User: The target is the bacillithiol system redox-active protein YtxJ from an Acidobacteriaceae bacterium.

Target sequence: MFRWGRTEAQNVPELTTVQDYEALLSRDLAIVFKHSPACVGSWLAHATVSQFLKSQPETAVYLVCVRRHRDLSRHIADHTGVQHASPQVLVFRKGQVVKTASHDQITPELLASVRESV

Starting nanobody, numbered sequentially along the chain: QVQLQESGGGLVQAGGSLRLSCAASGGTSSIVIMAWFRQAPGKAREFAAGIVWDGDYTDYEDSVKGRFTISRDNAKNTMYLQMNSLKPEDTAVYYCAAMVYTKSSSPYDPKDYLYWGKGTQVTVSS

Backbone model:
């Protein structure tokens, strides 16, 4: 089947398990986006992340719904030592958190900067 | 000041479709969220669908998911609601609303929306 909508991916793929989260950490660059649909700040952050993914579709970007998968959200906070927030972006390079942003700090400029070398 | 004008309401048989439009004018650069609310006779005004005005995010009330589609045309400053597979329980006055203030805001609460249209009647006959 021919996939015309692939380059217009509008949804951020979801992480649902600790195992899939841990597998993601072997990547050279990965972004985890914590999201709660019940607040305007998360809506705005999601819109920003979705636009980034459209422009950079090869980047590994995954969403965690903090309401549906609270255990995974807590695991990520415990594992990284980054205080939980929603909305929140965590940028990983080879399994290490190199950048975080929460709430209104999740900007197009911040996301564009994740492609830079160390 | 933002001004909102709905159009596209009317009478339709169950199973039918309607497309609502909401034209926004005035200080539209301040809009962060636009939404459709609906009010059935004798009921409170309820969130139906919402869209981040400058971005790729939408959300829907559960009873309309899969049947209603919210969209926008930024060049025309217009929001749309495509309503398919309409049911008699969709009968309501539909209001376009705009949010310009996001601090401590809920997208589902009508009190967090500063600007409102006059509403357009949708009537779905059985």
């Amino acid at each position: 089947m021919f996939r015309w909508g692939r380059t217009e991916a509008q949804n951020v793929p979801e992480l649902t398990t600790v195992q899939d989260y841990e597998a993601l950490l072997s990547r050279d660059l990965a972004i985890v986006f914590k999201h709660s649909p019940a607040c305007v700040g998360s809506w705005l952050a999601h819109a920003t992340v979705s636009q980034f993914l459209k422009s950079q579709p090869e980047t590994a970007v995954y969403l965690v719904c903090v309401r549906r998968h609270r255990d995974l959200s807590r695991h990520i906070a415990d594992h990284t030592g980054v205080q939980h927030a929603s909305p929140q972006v965590l940028v990983f390079r080879k399994g290490q958190v190199v950048k975080t942003a929460s709430h209104d700090q999740i900007t197009p400029e911040l996301l564009a900067s994740v492609r830079e070398s160390v | 000041q933002v001004q909102l004008q709905e159009s596209g309401g009317g009478l339709v048989q169950a199973g039918g479709s309607l497309r609502l439009s909401c034209a926004a004018s005035g200080g539209t650069s301040s809009i962060v969220i636009m939404a459709w609310f609906r009010q059935a006779p004798g009921k409170a005004r309820e969130f139906a669908a919402g869209i981040v005005w400058d971005g790729d995010y939408t959300d829907y009330e559960d009873s309309v998911k899969g049947r209603f589609t919210i969209s926008r045309d930024n060049a025309k400053n217009t929001m749309y609601l495509q309503m398919n597979s309409l049911k008699p329980e969709d009968t309501a006055v539909y209001y376009c609303a705009a949010m310009v203030y996001t601090k401590s805001s809920s997208p589902y609460d009508p009190k967090d929306y500063l600007y409102w249209g006059k509403g357009t009647q949708v009537t779905v006959s059985s």

Every structure and binding verdict here comes from computation rather than experiment.

Judge Y108R in the starting design, our template. Y108, in CDR3, hydrogen-bonds to the target's P37 backbone and rests against A38 and W43. Does predicted binding drop?

Expert: Yes, it drops, and the mutant has no reliable pose. Arginine can donate hydrogen bonds, but is probably a poor substitute for an aromatic ring beside the target's W43.

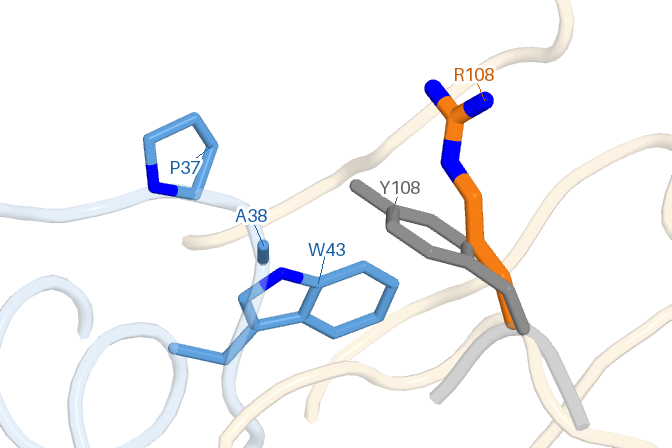
Y108R overlaid on the template's pose near P37, A38 and W43, with the old side chain gray, the new orange and target residues blue. Each close-up shows one of several predicted models, with close polar atoms joined by dashes; the description keeps to bonds found in a majority of the models.

User: I'd welcome your opinion on whether Y108K, replacing the same tyrosine, pushes predicted affinity up or down.

Expert: Down, sharply, with no convincing placement. Both flexible, positive side chains fare worse, suggesting that this largely nonpolar patch prefers tyrosine's ring.

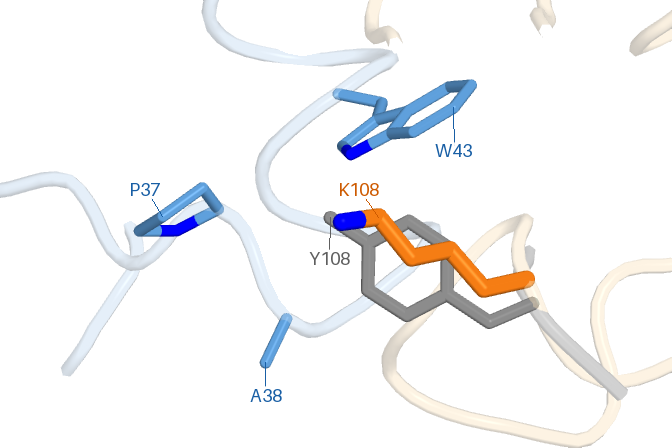
Y108K overlaid on the template's pose near target P37, A38 and W43.

User: Is predicted binding preserved, improved or reduced following D56G, M99R and Y108R together? Besides Y108's contacts, D56 in CDR2 forms a salt bridge with the target's K54, and M99 in CDR3 touches its V40.

Expert: Greatly reduced, and the pose is uncertain. Y108R is unfavorable alone; losing the salt bridge and putting a charge beside the target's V40 may add to the damage.

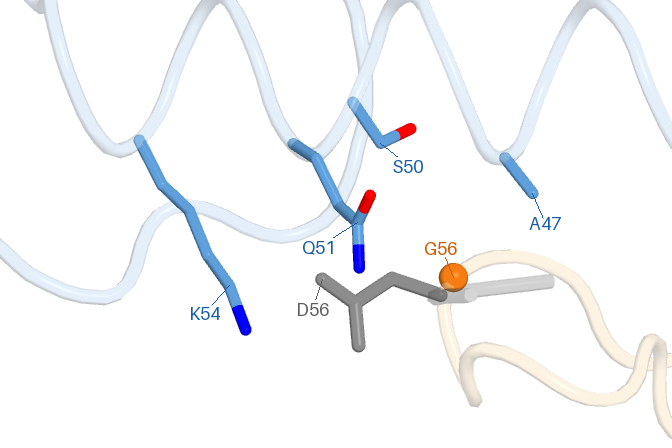
D56G overlaid on the template's pose near target A47, S50, Q51 and K54.

User: Does D56P, replacing that salt-bridging aspartate, leave predicted binding intact?

Expert: Yes, and it improves it, so this becomes the template. P56 lies against the target's helical A47, S50 and Q51, and the binder's Y57 gains a hydrogen bond to target H35. Proline may stiffen CDR2 in a useful shape, outweighing the lost salt bridge.

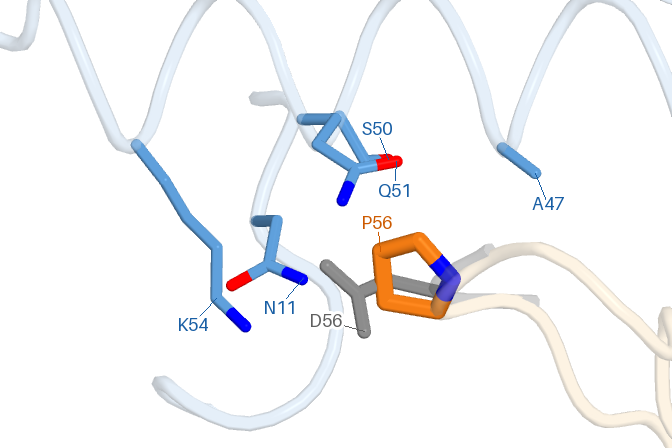
D56P with target N11, A47, S50, Q51 and K54.

User: Judge Y57L. Besides that hydrogen bond, Y57 nestles against the target's H35, W43, H46 and A47. Does modelled binding drop?

Expert: Yes, steeply, leaving no dependable pose. Leucine is hydrophobic but shorter and branched, and probably cannot match tyrosine's fit among the target's rings.

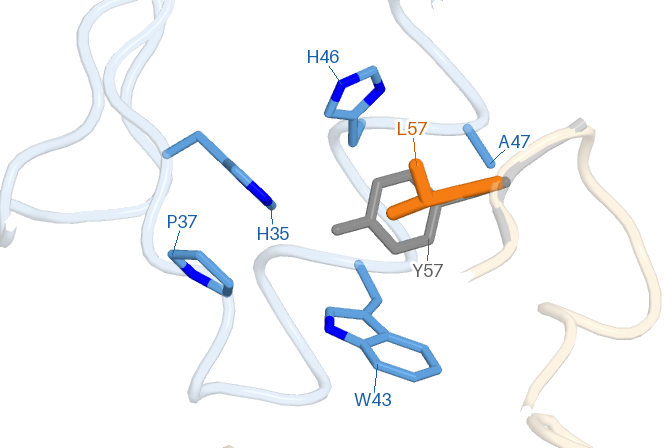
Y57L overlaid on the template's pose near target H35, P37, W43, H46 and A47.

User: Would Y57K, at the same site, push predicted affinity up or down?

Expert: Far down, and its placement is unreliable. Lysine has reach, but likely brings a poorly accommodated charge where a flat ring fits.

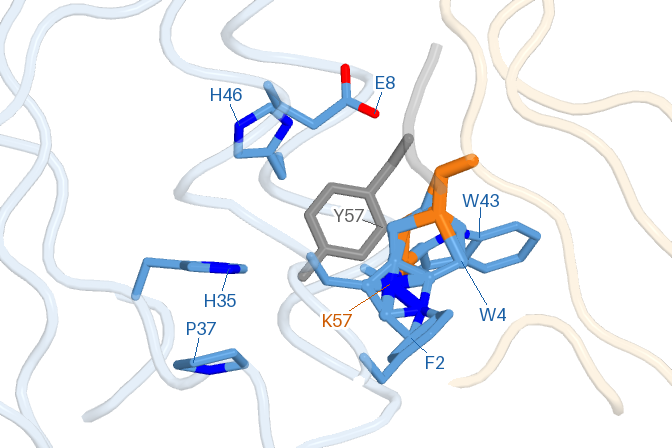
Y57K with target F2, W4, E8, H35, P37, W43 and H46.

User: Is computed binding preserved, improved or reduced following S106E with P107L? In CDR3, S106 grazes the target's A38 and V40, while P107 sits against A38, C39, V40 and W43.

Expert: Much reduced, with no trustworthy pose. Losing proline's compact, rigid ring may disturb the loop, and glutamate may dislike these nonpolar neighbors. Their effects cannot be separated here.

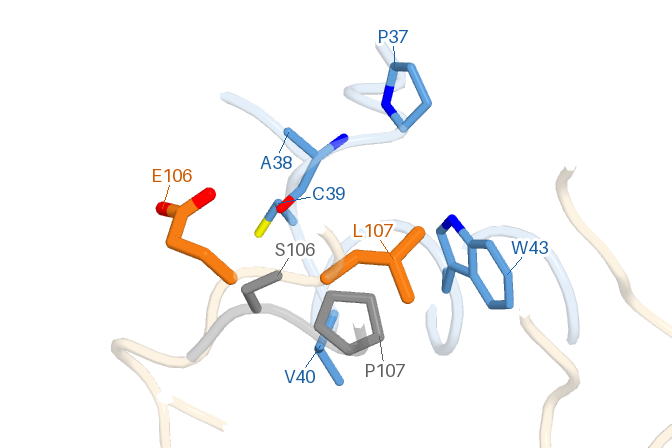
P107L and S106E with target P37, A38, C39, V40 and W43.

User: I51, in CDR2, only brushes the target's W43. Does I51W leave predicted binding intact?

Expert: No, it impairs it severely, and the pose is in doubt. So slight a contact doesn't explain the loss. This position usually faces into the nanobody, where tryptophan could distort CDR2.

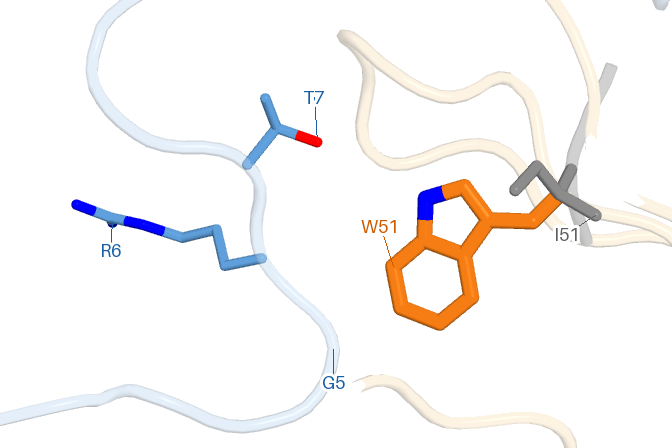
I51W with target G5, R6 and T7.

User: Judge D54S with D59N, both in CDR2. D54 has no consistent target contact, and D59 leans on the target's W43. Does predicted binding drop?

Expert: No, it climbs, and both changes join the template. S54 still makes no lasting contact, N59 stays against the target's W43, and Y57 loses its hydrogen bond to target H35. The contacts don't explain the gain. A neutral amide may suit tryptophan better than a carboxylate, but neither change is tested alone.

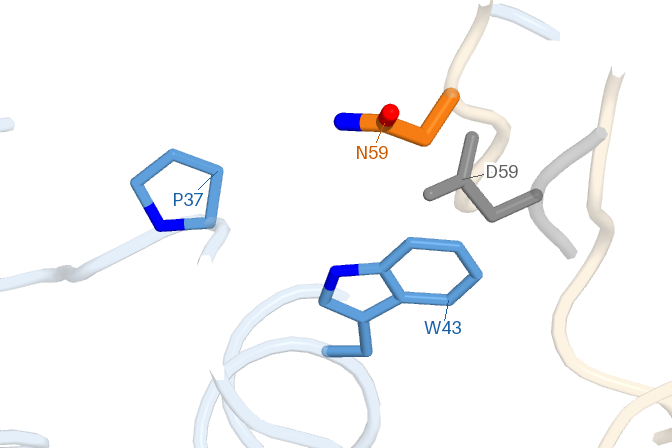
D59N with target P37 and W43.

User: What is your opinion of G50Y, Y57W and S105W together: predicted affinity up or down? G50 in CDR2 skims the target's W43, Y57 lies against H35, W43, H46 and A47, and S105 in CDR3 grazes C39 and V40.

Expert: Down, by a wide margin, with no credible pose. Enlarging all these side chains probably overcrowds the interface, though no single change can be blamed.

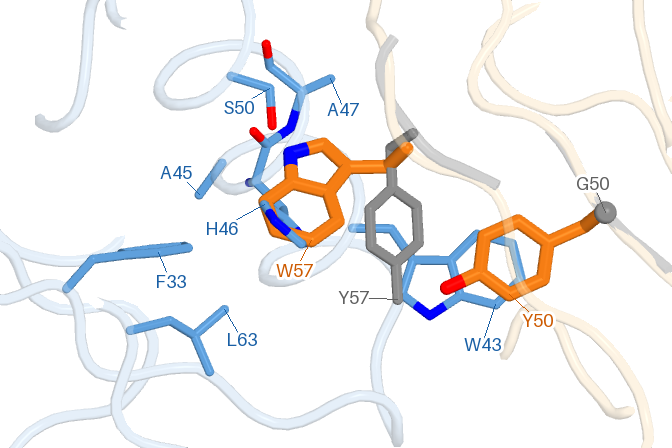
Y57W and G50Y overlaid on the template's pose near target F33, W43, A45, H46, A47, S50 and L63.

User: Is predicted binding preserved, improved or reduced following V52W, G55M and Y57R? In CDR2, V52 meets the target's W43, L44 and A47, G55 brushes A47, and Y57 has the contacts just described.

Expert: Heavily reduced, and the model finds no convincing arrangement. Tryptophan may be too large for valine's place against the helix, and arginine removes Y57's ring. G55M cannot be judged in this company.

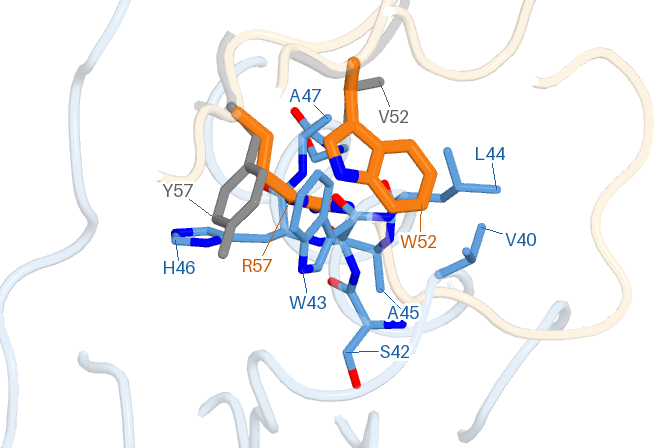
Y57R and V52W overlaid on the template's pose near target V40, S42, W43, L44, A45, H46, A47 and T48.

User: Do G55F, Y101N and D112N together leave modelled binding intact? G55 only just reaches the target's A47, and neither Y101 nor D112, in CDR3, contacts the target consistently.

Expert: Yes, and they improve it, giving a new template. The pose shifts: F55 spreads across the target's A47, S50, Q51 and K54, the binder's V32 meets target L44, and P56 leaves target A47 and S50. Neither asparagine makes a steady contact. The ring covering the helix is a plausible cause, though the changes arrive together.

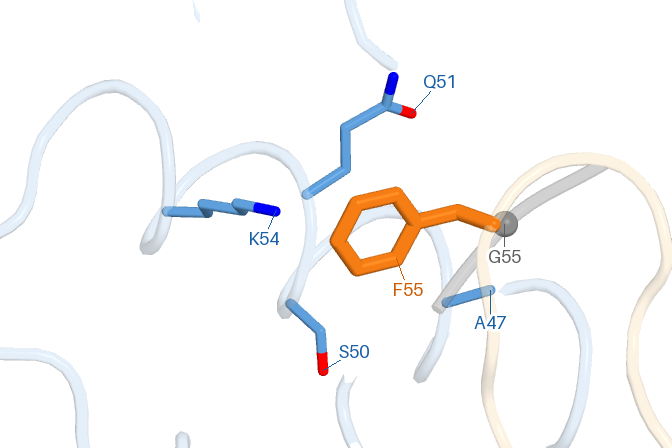
G55F with target A47, S50, Q51 and K54.

User: Judge G50P, at the glycine that skims the target's W43. Does predicted binding drop?

Expert: Yes, drastically, and no pose is dependable. Proline may disrupt the strand leading into CDR2 or crowd the target's W43. Needing space here would also fit the mutant containing G50Y.

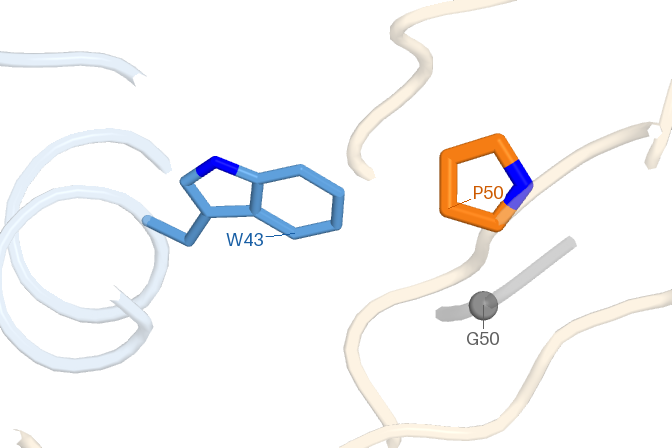
G50P with target W43.

User: Do F55A, P56K and Y57F together push predicted affinity up or down? F55 covers the target's helix from A47 to K54, P56 now has no steady contact, and Y57 adjoins target H35, W43, H46 and A47.

Expert: Down, a long way. A55 only grazes the target's A47 and Q51, and K56 brushes its Q10. F57 keeps target H46 and A47 but loses H35 and W43. Reduced coverage and a looser loop may both contribute, so this doesn't isolate the role of tyrosine's hydroxyl.

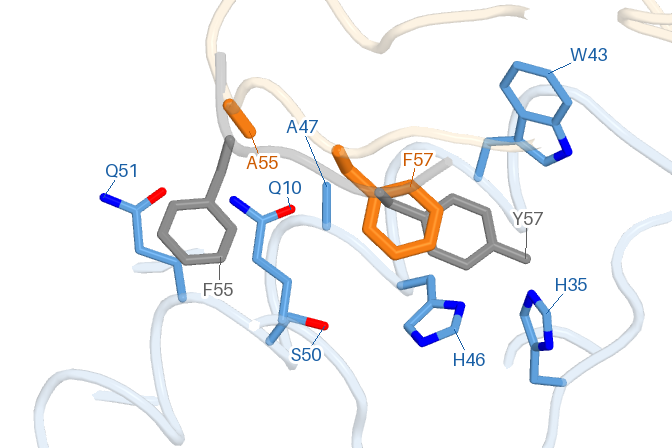
Y57F and F55A with target Q10, H35, W43, H46, A47, S50 and Q51.

User: Is predicted binding preserved, improved or reduced following F55T alone, replacing the ring against the target's A47, S50, Q51 and K54?

Expert: Reduced. T55 keeps target A47 and Q51 but loses S50 and K54. The binder's T58 gains hydrogen bonds to target Q10, which apparently don't compensate. This supports the idea that phenylalanine's broad surface matters.

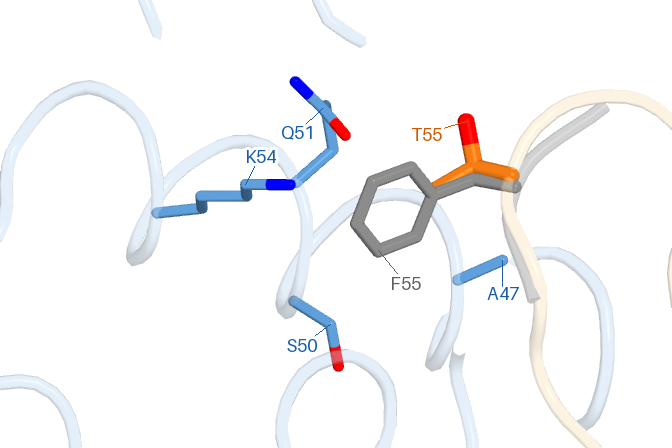
F55T with target A47, S50, Q51 and K54.

User: Does P56G, at the proline with no steady target contact, leave predicted binding intact?

Expert: No, it impairs it greatly. G56 makes no lasting contact either. The binder's Y57 now touches target Q10 and T58 hydrogen-bonds to it, while F55 loses target S50. Proline probably works through loop shape, positioning the neighboring rings in a way flexible glycine cannot.

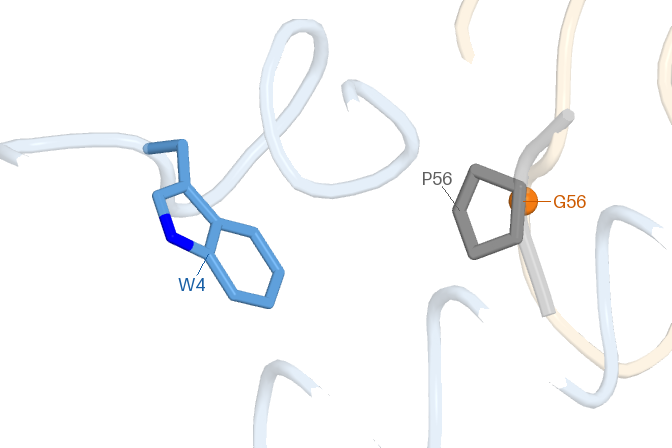
P56G with target W4.

User: Which design comes out best, and what does this target want?

Expert: The template carrying D54S, G55F, D56P, D59N, Y101N and D112N has a confidently modelled interface and is predicted to bind far better than the start.

Its sequence is: QVQLQESGGGLVQAGGSLRLSCAASGGTSSIVIMAWFRQAPGKAREFAAGIVWSFPYTNYEDSVKGRFTISRDNAKNTMYLQMNSLKPEDTAVYYCAAMVNTKSSSPYDPKNYLYWGKGTQVTVSS

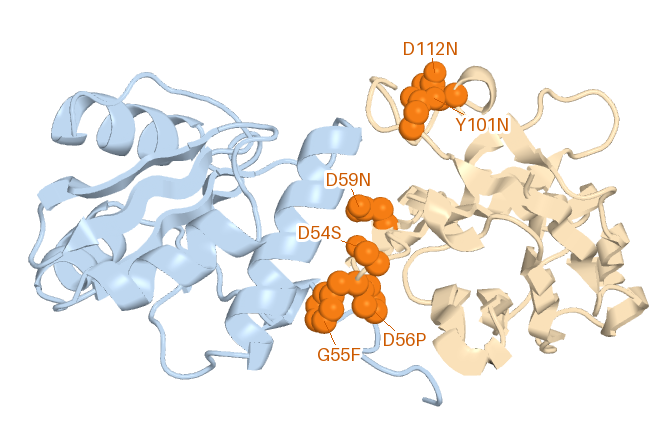
The whole final complex, with the target pale blue, the binder pale orange and side chains differing from the start as orange spheres.

The predictions favor a close, largely uncharged fit around the target's W43, supplied by the binder's I33, F47, V52, Y57, N59, P107 and Y108. The binder's M99 and T102 meet target V40 and L44 respectively, V32 also touches L44, and S105 forms a backbone hydrogen bond with V40.

They favor tyrosine at binder position 57, among the target's histidines, and at 108, where it hydrogen-bonds to target W43 and the P37 backbone. They also favor a broad ring at 55 against the helix, a rigid proline at 56 and glycine at 50. Support for proline at 107, valine at 52 and asparagine at 59 is less direct, coming from contacts and combined changes.

They disfavor positive side chains at 57 or 108, leucine at 57, tryptophan at 51, proline at 50, smaller residues at 55 and glycine at 56. The starting salt bridge to target K54 appears dispensable, and new hydrogen bonds to target Q10 accompany weaker predicted binding.